Target, a bacterial carboxypeptidase regulatory-like domain-containing protein: MRIFSLLVVLLLASFGCDSGPKLYDISGKVSFDGVPVAKGDITLRPEKTSTAPQGAMIKDGSFQMKANEGKYKVEIISTRLVPGKKGPMGEDAIEEFIPEKYNTKTTLSAEVKTTGKNELLFELTSKK

Starting nanobody, numbered sequentially along its chain: EVQLQESGGGLVQAGGSLRLSCAASGSTDGIYYTGWYRQAPGKQREVVAVIQFFGSTNYVDSVKGRFTISRDNAKNTVYLQMNSLKPEDTAVYYCNVKYYSGGPKSEWGKGTLVTVSS

Predicted starting complex, target first:
């Protein structure tokens, strides 16, 4: 009399595919030469190239957004109307007044953390 | 490369409304700025309204409260809703985008005519 042990393969495969990458709340303030930036865009570009840039509108010197944890390069763009100033085709009464060191050649960075509040402050200047 | 298709121009009586559309195609992922400009006969091209990718807007004073620029990200389309139109709004309206594609680039639409009759 021999008992055949059925070897039950325990498929304890973890089915923990129930959440994607977490997004964390970010808020912040942006000023230029001591004046809140009335309207603009802030973009957080991941230092890892595998994730898409994230961003928000700046309104009255403030912004709110969500982003994955990690380190970012920060780009800030704002425009203003400049009455009486025209380009060669008579077109351009719009000026991008934020220096390139804060956008296309940005020196700004941020880190989005998993704990505590992500409150950012950007005090931008026209000084060289 | 970005290609622009403008539409929505036409003839309308003063006080009426039109909605202009600027649909972008091609390498649209790098667009960070869209503007509506206009050029009246014998005048220089002027800005009307601009919108940045995340929604920041600016308007020339003569259209504030009458015109609204908006963006539909799913369609890569920017709109100019023009209400309470006046004869001085008569112009060819142009869409302009600024974008990155191997560096900063700009593209203009061919324009759409808006005529406002009294």
């Amino acid at each position: 009399m021999r008992i055949f042990s059925l070897l039950v393969v325990l498929l304890l495969a973890s089915f923990g595919c129930d959440s994607g990458p977490k997004l964390y709340d970010i808020s912040g303030k942006v000023s230029f030469d001591g004046v809140p930036v009335a309207k603009g865009d802030i973009t957080l570009r991941p230092e890892k190239t595998s994730t898409a840039p994230q961003g928000a509108m700046i309104k009255d010197g403030s912004f709110q957004m969500k982003a994955n944890e990690g380190k970012y390069k920060v780009e800030i763009i704002s425009t203003r109307l400049v009455p009486g100033k025209k380009g060669p085709m008579g077109e351009d009464a719009i000026e991008e007044f934020i220096p390139e060191k804060y956008n296309t050649k940005t020196t700004l960075s941020a880190e989005v953390k998993t704990t505590g509040k992500n409150e950012l402050l950007f005090e931008l200047t026209s000084k060289k | 490369e970005v290609q622009l298709q403008e539409s929505g121009g036409g003839l309308v009586q003063a006080g009426g409304s039109l909605r202009l559309s600027c649909a972008a195609s091609g390498s649209t992922d790098g667009i960070y700025y869209t503007g509506w400009y206009r050029q009246a006969p014998g005048k220089q091209r002027e800005v009307v309204a601009v919108i940045q990718f995340f929604g920041s807007t600016n308007y020339v004073d003569s259209v504030k409260g009458r015109f609204t620029i908006s963006r539909d990200n799913a369609k890569n389309t920017v709109y100019l809703q023009m209400n309470s139109l006046k004869p001085e709004d008569t112009a060819v309206y142009y869409c302009n985008v600024k974008y990155y594609s191997g560096g900063p680039k700009s593209e203009w639409g061919k324009g759409t005519l808006v005529t406002v009759s009294s």

All structures and effects on binding described here were predicted by computer, and none was measured in a laboratory.

## Trial 1: F53L

F53L, in CDR2, left predicted binding about the same, so the starting design remained the baseline. Both residues hydrogen-bonded to the target's D41 through their backbone, which probably explains why the ring was dispensable.

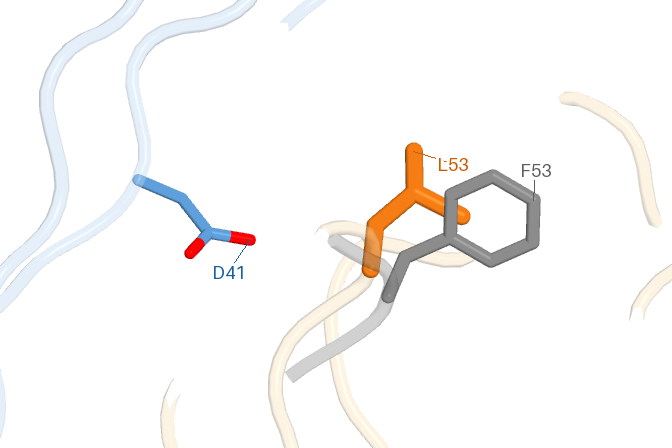
F53L beside target D41, with the old side chain in gray, the new one in orange and the target in blue. Each close-up shows one of several predicted models, with close polar atoms joined by dashes; the text goes by what most predictions agree on, which may be fewer bonds.

## Trial 2: F54H

F54H was predicted to diminish binding. In CDR2, F54 had made a backbone hydrogen bond to target D41 and rested against D41, T43 and G55. The variant could not be placed reliably, suggesting that a smaller, more polar ring suited this patch less well.

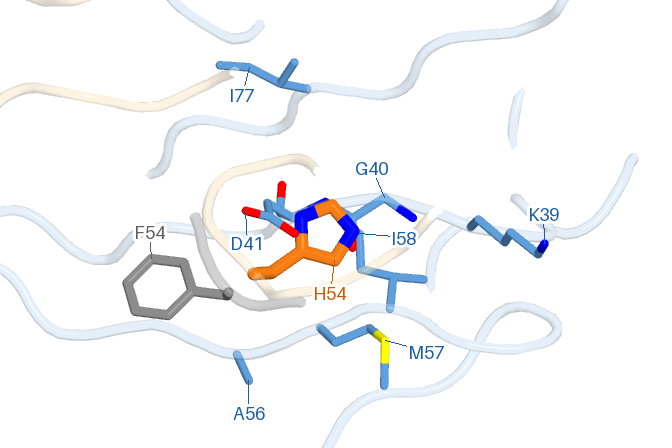
F54H laid onto the baseline pose, near target D41, A56 and M57.

## Trial 3: N58D

With N58D, the modelled interaction got weaker. This CDR2 asparagine had hydrogen-bonded to both the backbone and side chain of target T79. The variant's placement was uncertain, but aspartate lacks the amide's hydrogen-bond donor and probably could not maintain that pairing.

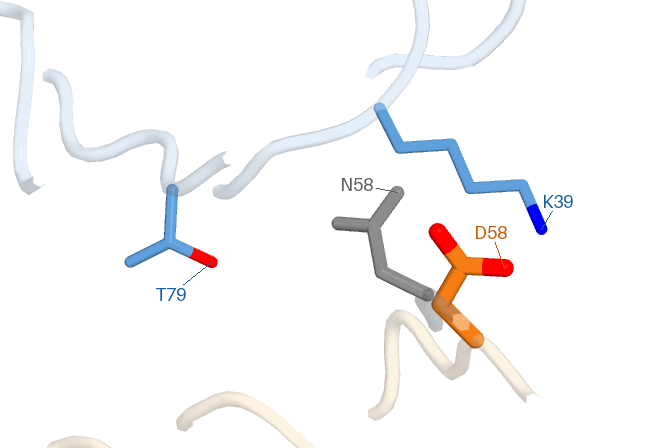
N58D with target K39 and T79.

## Trial 4: F54N/T57Q/K98S

F54N/T57Q/K98S diminished predicted binding and left no dependable pose. Previously, F54 had lain against target D41, T57 had made a backbone hydrogen bond to target K39, and K98 in CDR3 had grazed target E96. Losing the ring was a plausible cause, though no edit was isolated.

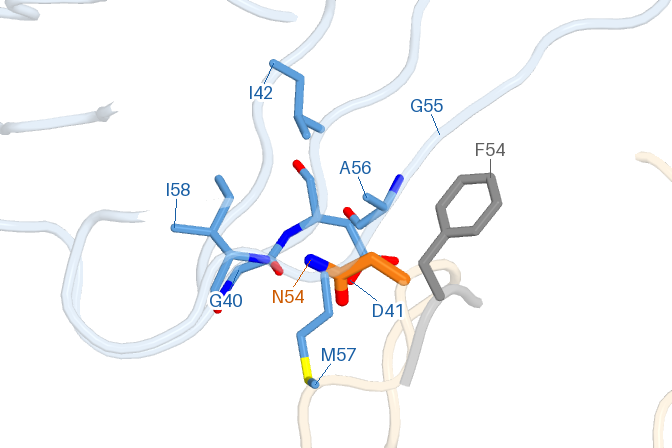
F54N overlaid on the baseline pose, near target D41, G55 and A56.

## Trial 5: Y59P

Y59P weakened the modelled interaction. Y59, in CDR2, had only brushed target L81, yet the variant had no reliable placement. Proline restricts the backbone and removes its amide hydrogen, so it may have distorted the segment carrying the binder's N58.

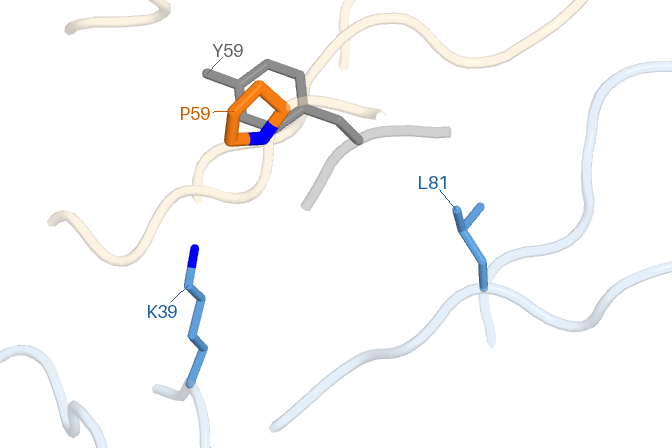
Y59P with target K39 and L81.

## Trial 6: V50K/F54Q/Y59D

V50K/F54Q/Y59D was predicted to diminish binding greatly. V50 had nestled against target I94, F54 had covered the patch around target D41, and Y59 had skimmed target L81. No convincing complex emerged, perhaps because charged or polar groups were costly to bury where these hydrophobic CDR2 side chains had been.

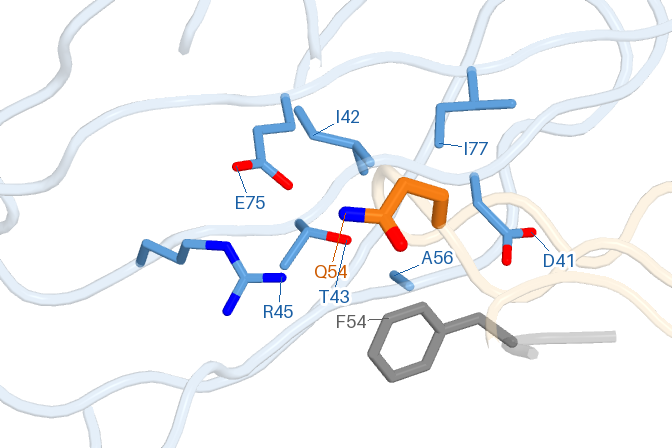
F54Q laid onto the baseline pose, near target D41, T43 and I77.

## Trial 7: Y59M

Y59M was predicted to boost binding and entered the baseline. Methionine touched target L81 as lightly as tyrosine had, so the local contacts did not explain the gain. Elsewhere, framework W108 gained packing against target M89, while framework E46 came near the like-charged target D92. The new hydrophobic contact may have outweighed that repulsion.

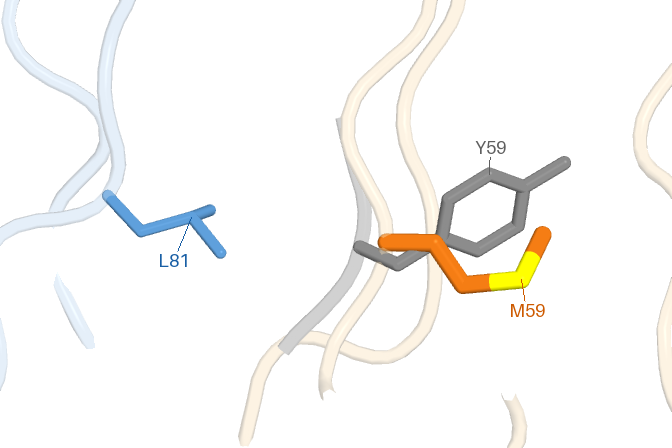
Y59M beside target L81.

## Trial 8: F54H

On the new baseline, F54H made the modelled interaction much weaker. Here F54 had packed against target Q54 and A56 as well as D41, T43 and G55. Histidine again left the pose uncertain, reinforcing the inference that this patch preferred a nonpolar ring.

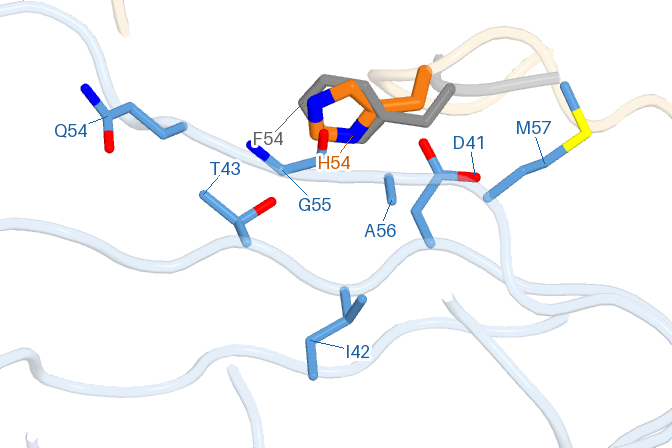
F54H with target D41, T43, Q54, G55 and A56.

## Trial 9: G55K

G55K sharply diminished predicted binding. The binder's G55 had made only glancing contact with target D41 and M57, and the variant could not be positioned with confidence. Glycine permits backbone angles that other residues resist, so lysine may have strained the CDR2 turn or lacked room.

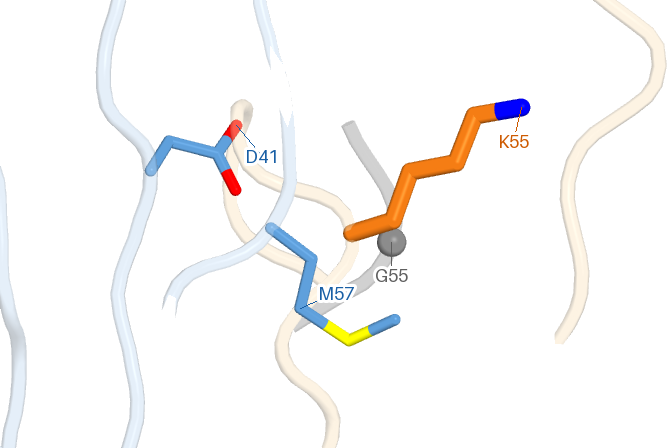
G55K overlaid on the baseline pose, beside target D41 and M57.

## Trial 10: S56L

The modelled interaction got far weaker with S56L. This CDR2 serine had sat against target K39 and G40, hydrogen-bonding to the G40 backbone and to D41. Leucine is bulkier and has no hydroxyl, and either difference could explain the lack of a settled pose.

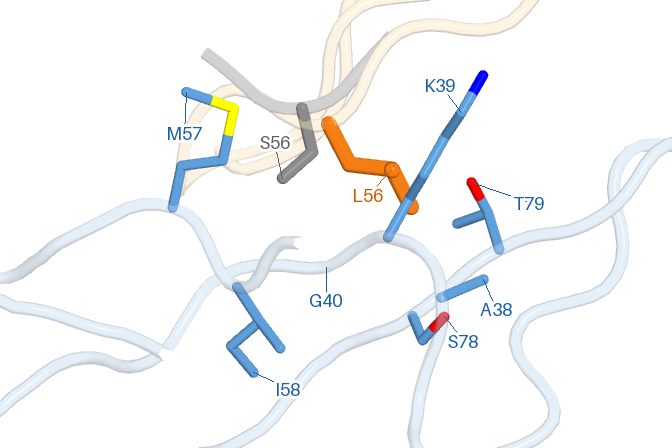
S56L laid onto the baseline pose, near target K39 and G40.

## Trial 11: I31V/Y33R/F54Y

I31V/Y33R/F54Y was predicted to diminish binding severely, and its placement was unclear. In CDR1, I31 had lacked a steady partner, while Y33 had leaned on target I94. A charge beside I94 could have been unfavorable, as could an added hydroxyl where F54 had met target G55 and A56.

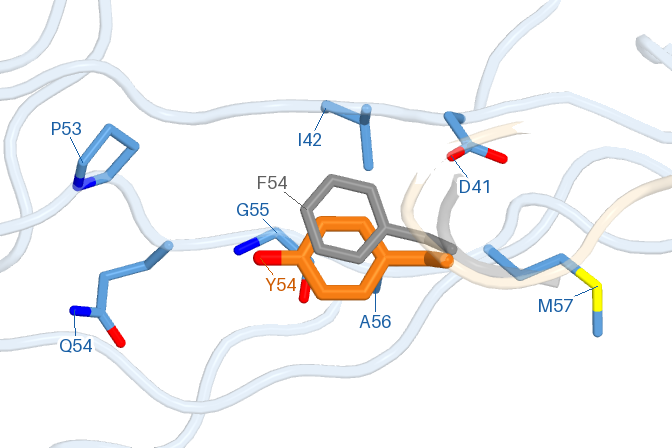
F54Y with target D41, Q54, G55 and A56.

## Trial 12: Y32S/F53L/F54S

Y32S/F53L/F54S greatly weakened the modelled interaction, leaving no trustworthy pose. Y32, in CDR1, had packed against target I77 and E96 and hydrogen-bonded to E96. Since F53L alone had been neutral earlier, the likelier cause was replacing two large contact rings with small serines.

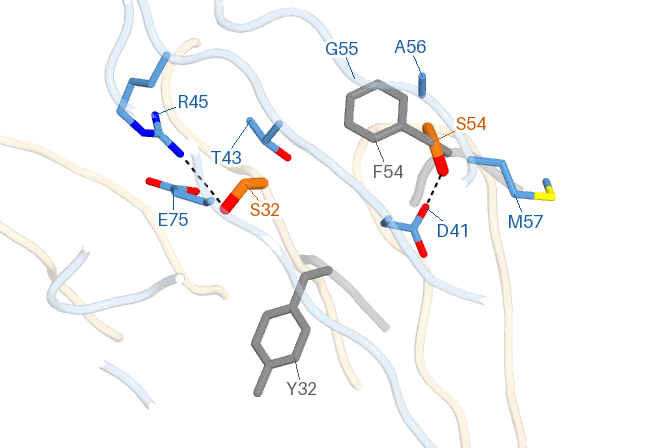
F54S and Y32S with target D41, T43, R45 and A56.

## Trial 13: F54N/S56V/T57W

Predicted binding diminished steeply with F54N/S56V/T57W. The original residues had formed a run of hydrogen bonds along target K39, G40 and D41. The variant's contacts were uncertain, but losing the ring and hydroxyl while adding a bulky tryptophan probably disrupted that close fit.

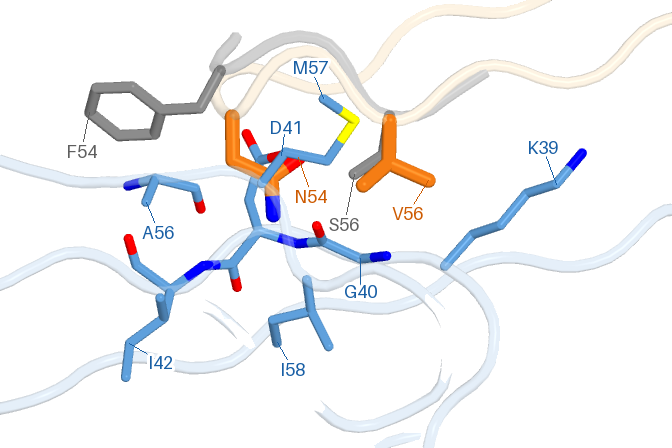
F54N and S56V overlaid on the baseline pose, near target K39, G40 and D41.

## Trial 14: Y32I

Y32I made the modelled interaction much stronger and joined Y59M in the baseline. Isoleucine kept the packing against target I77 but gave up target E96, which the binder's Y33 now contacted and hydrogen-bonded. A compact hydrophobic residue may have let CDR1 settle better while its neighbor took over the polar role.

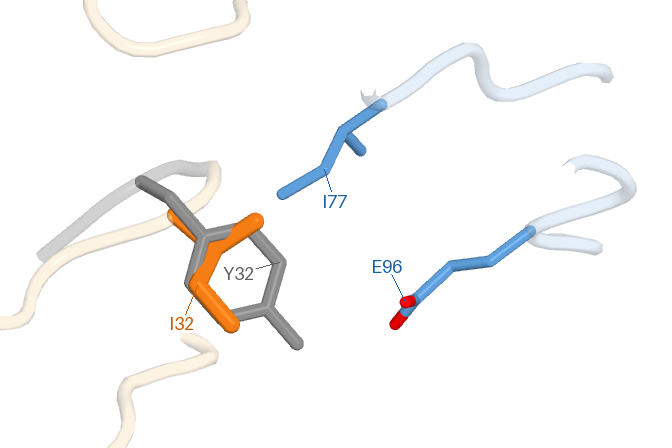
Y32I with target I77 and E96.

## Trial 15: V50T/F53W/S106N

V50T/F53W/S106N was predicted to diminish binding greatly. T50 still met target I94, W53 kept the backbone hydrogen bond to target D41, and position 106 in CDR3 had no steady contact before or after. The binder's S56 lost its hydrogen bond to D41, perhaps because the larger ring shifted CDR2.

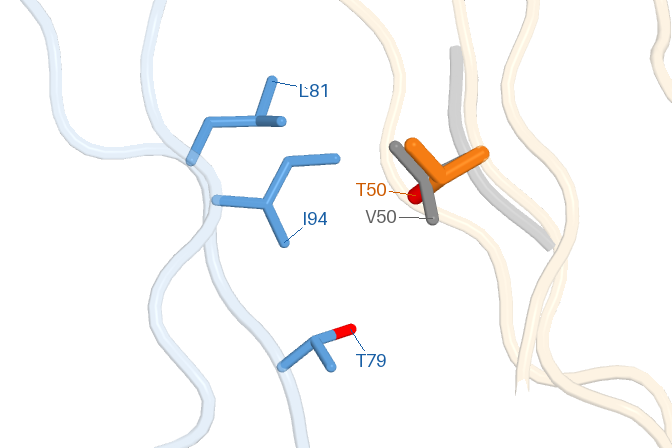
V50T with target T79, L81 and I94.

## Trial 16: T28I/V50T/S106N

T28I/V50T/S106N boosted predicted binding, and all three edits were carried forward. Threonine, similar in shape to valine, stayed against target I94, while positions 28 (CDR1) and 106 remained without steady contacts. The binder's I32 gained packing against target E96, and N58 against target R80, but Y33 lost its E96 contacts.

No single edit could be credited. The overlap with trial 15 suggested that F53W had been harmful there, although T28I also differed.

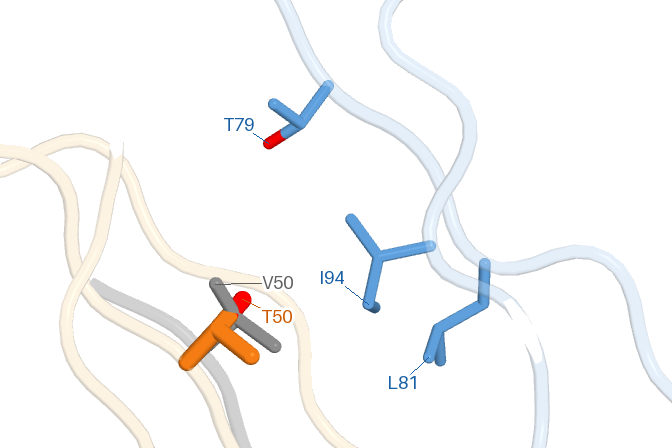
V50T beside target T79, L81 and I94.

## Trial 17: G55A

With G55A, the modelled interaction got weaker. Alanine grazed target D41 and M57 just as glycine had, so the contacts offered no explanation. Together with G55K, this suggested that the turn needed glycine's flexibility or small size.

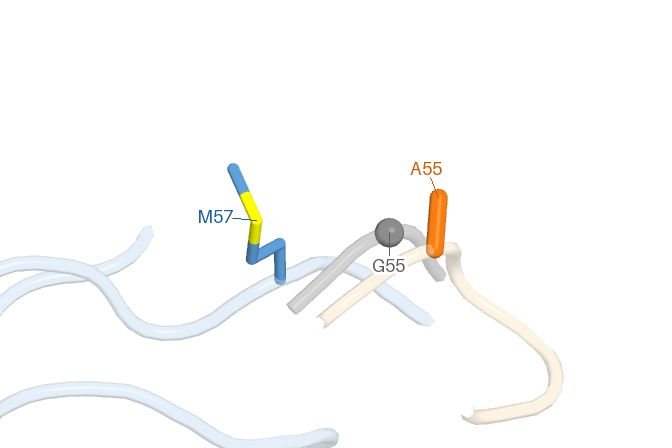
G55A beside target M57.

## Trial 18: G30L/G55A/S56D

G30L/G55A/S56D greatly diminished predicted binding and gave no reliable pose. G30, in CDR1, had only skimmed target R45, whereas S56 had hydrogen-bonded to the backbone of target G40. Aspartate would remove a donor and put negative charge near target D41, plausibly adding to the cost of G55A.

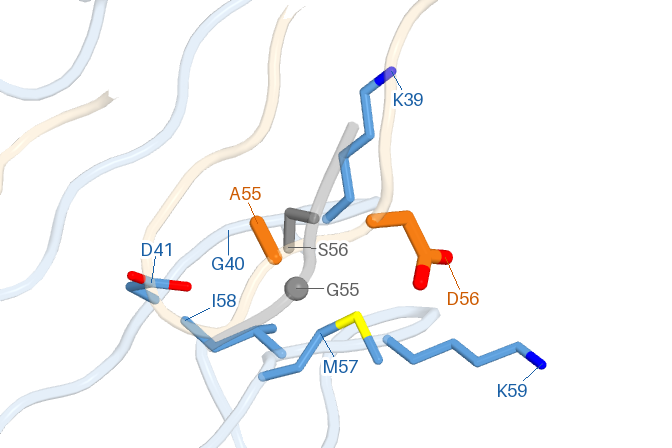
S56D and G55A laid onto the baseline pose, near target K39, G40, D41 and M57.

## The resulting design

The best design came from trial 16 and carried T28I/Y32I/V50T/Y59M/S106N. Its interface was confidently modelled, and its predicted binding was far stronger than the starting nanobody's.

Final sequence: EVQLQESGGGLVQAGGSLRLSCAASGSIDGIIYTGWYRQAPGKQREVVATIQFFGSTNMVDSVKGRFTISRDNAKNTVYLQMNSLKPEDTAVYYCNVKYYSGGPKNEWGKGTLVTVSS

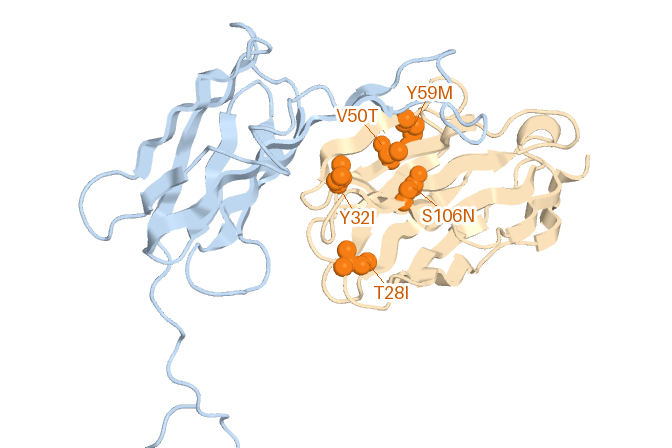
The final complex, with the target pale blue, the binder pale orange and side chains that differ from the start as orange spheres.

## What this target wants

The predictions favored a CDR2 fitted closely against the target's strands. Binder positions 53, 54 and 57 made backbone hydrogen bonds to target D41 or K39. The preferred residues were phenylalanine at 54 for packing, glycine at 55 for the turn, and a small serine at 56 to bond with target G40. The amides of the binder's N58 and Q52 hydrogen-bonded to target T79, though Q52 was never varied.

Around this core, the models preferred isoleucine at 32 and methionine at 59 over tyrosine, and accommodated valine or threonine at 50 against target I94. Other final contacts were never tested individually. The binder's D29 and K98 formed salt bridges with target R45 and E96, respectively, Y33 met target T79 and I94, and framework Y37, R45 and W108 covered the target loop bearing M89 and E91.

The predictions argued against polar replacements at binder position 54, added side chains at 55, bulk in place of the hydroxyl at 56, aspartate at 58, proline at 59 and, less certainly, tryptophan at 53. They favored preserving the stretch from 54 to 58 and refining the positions around it.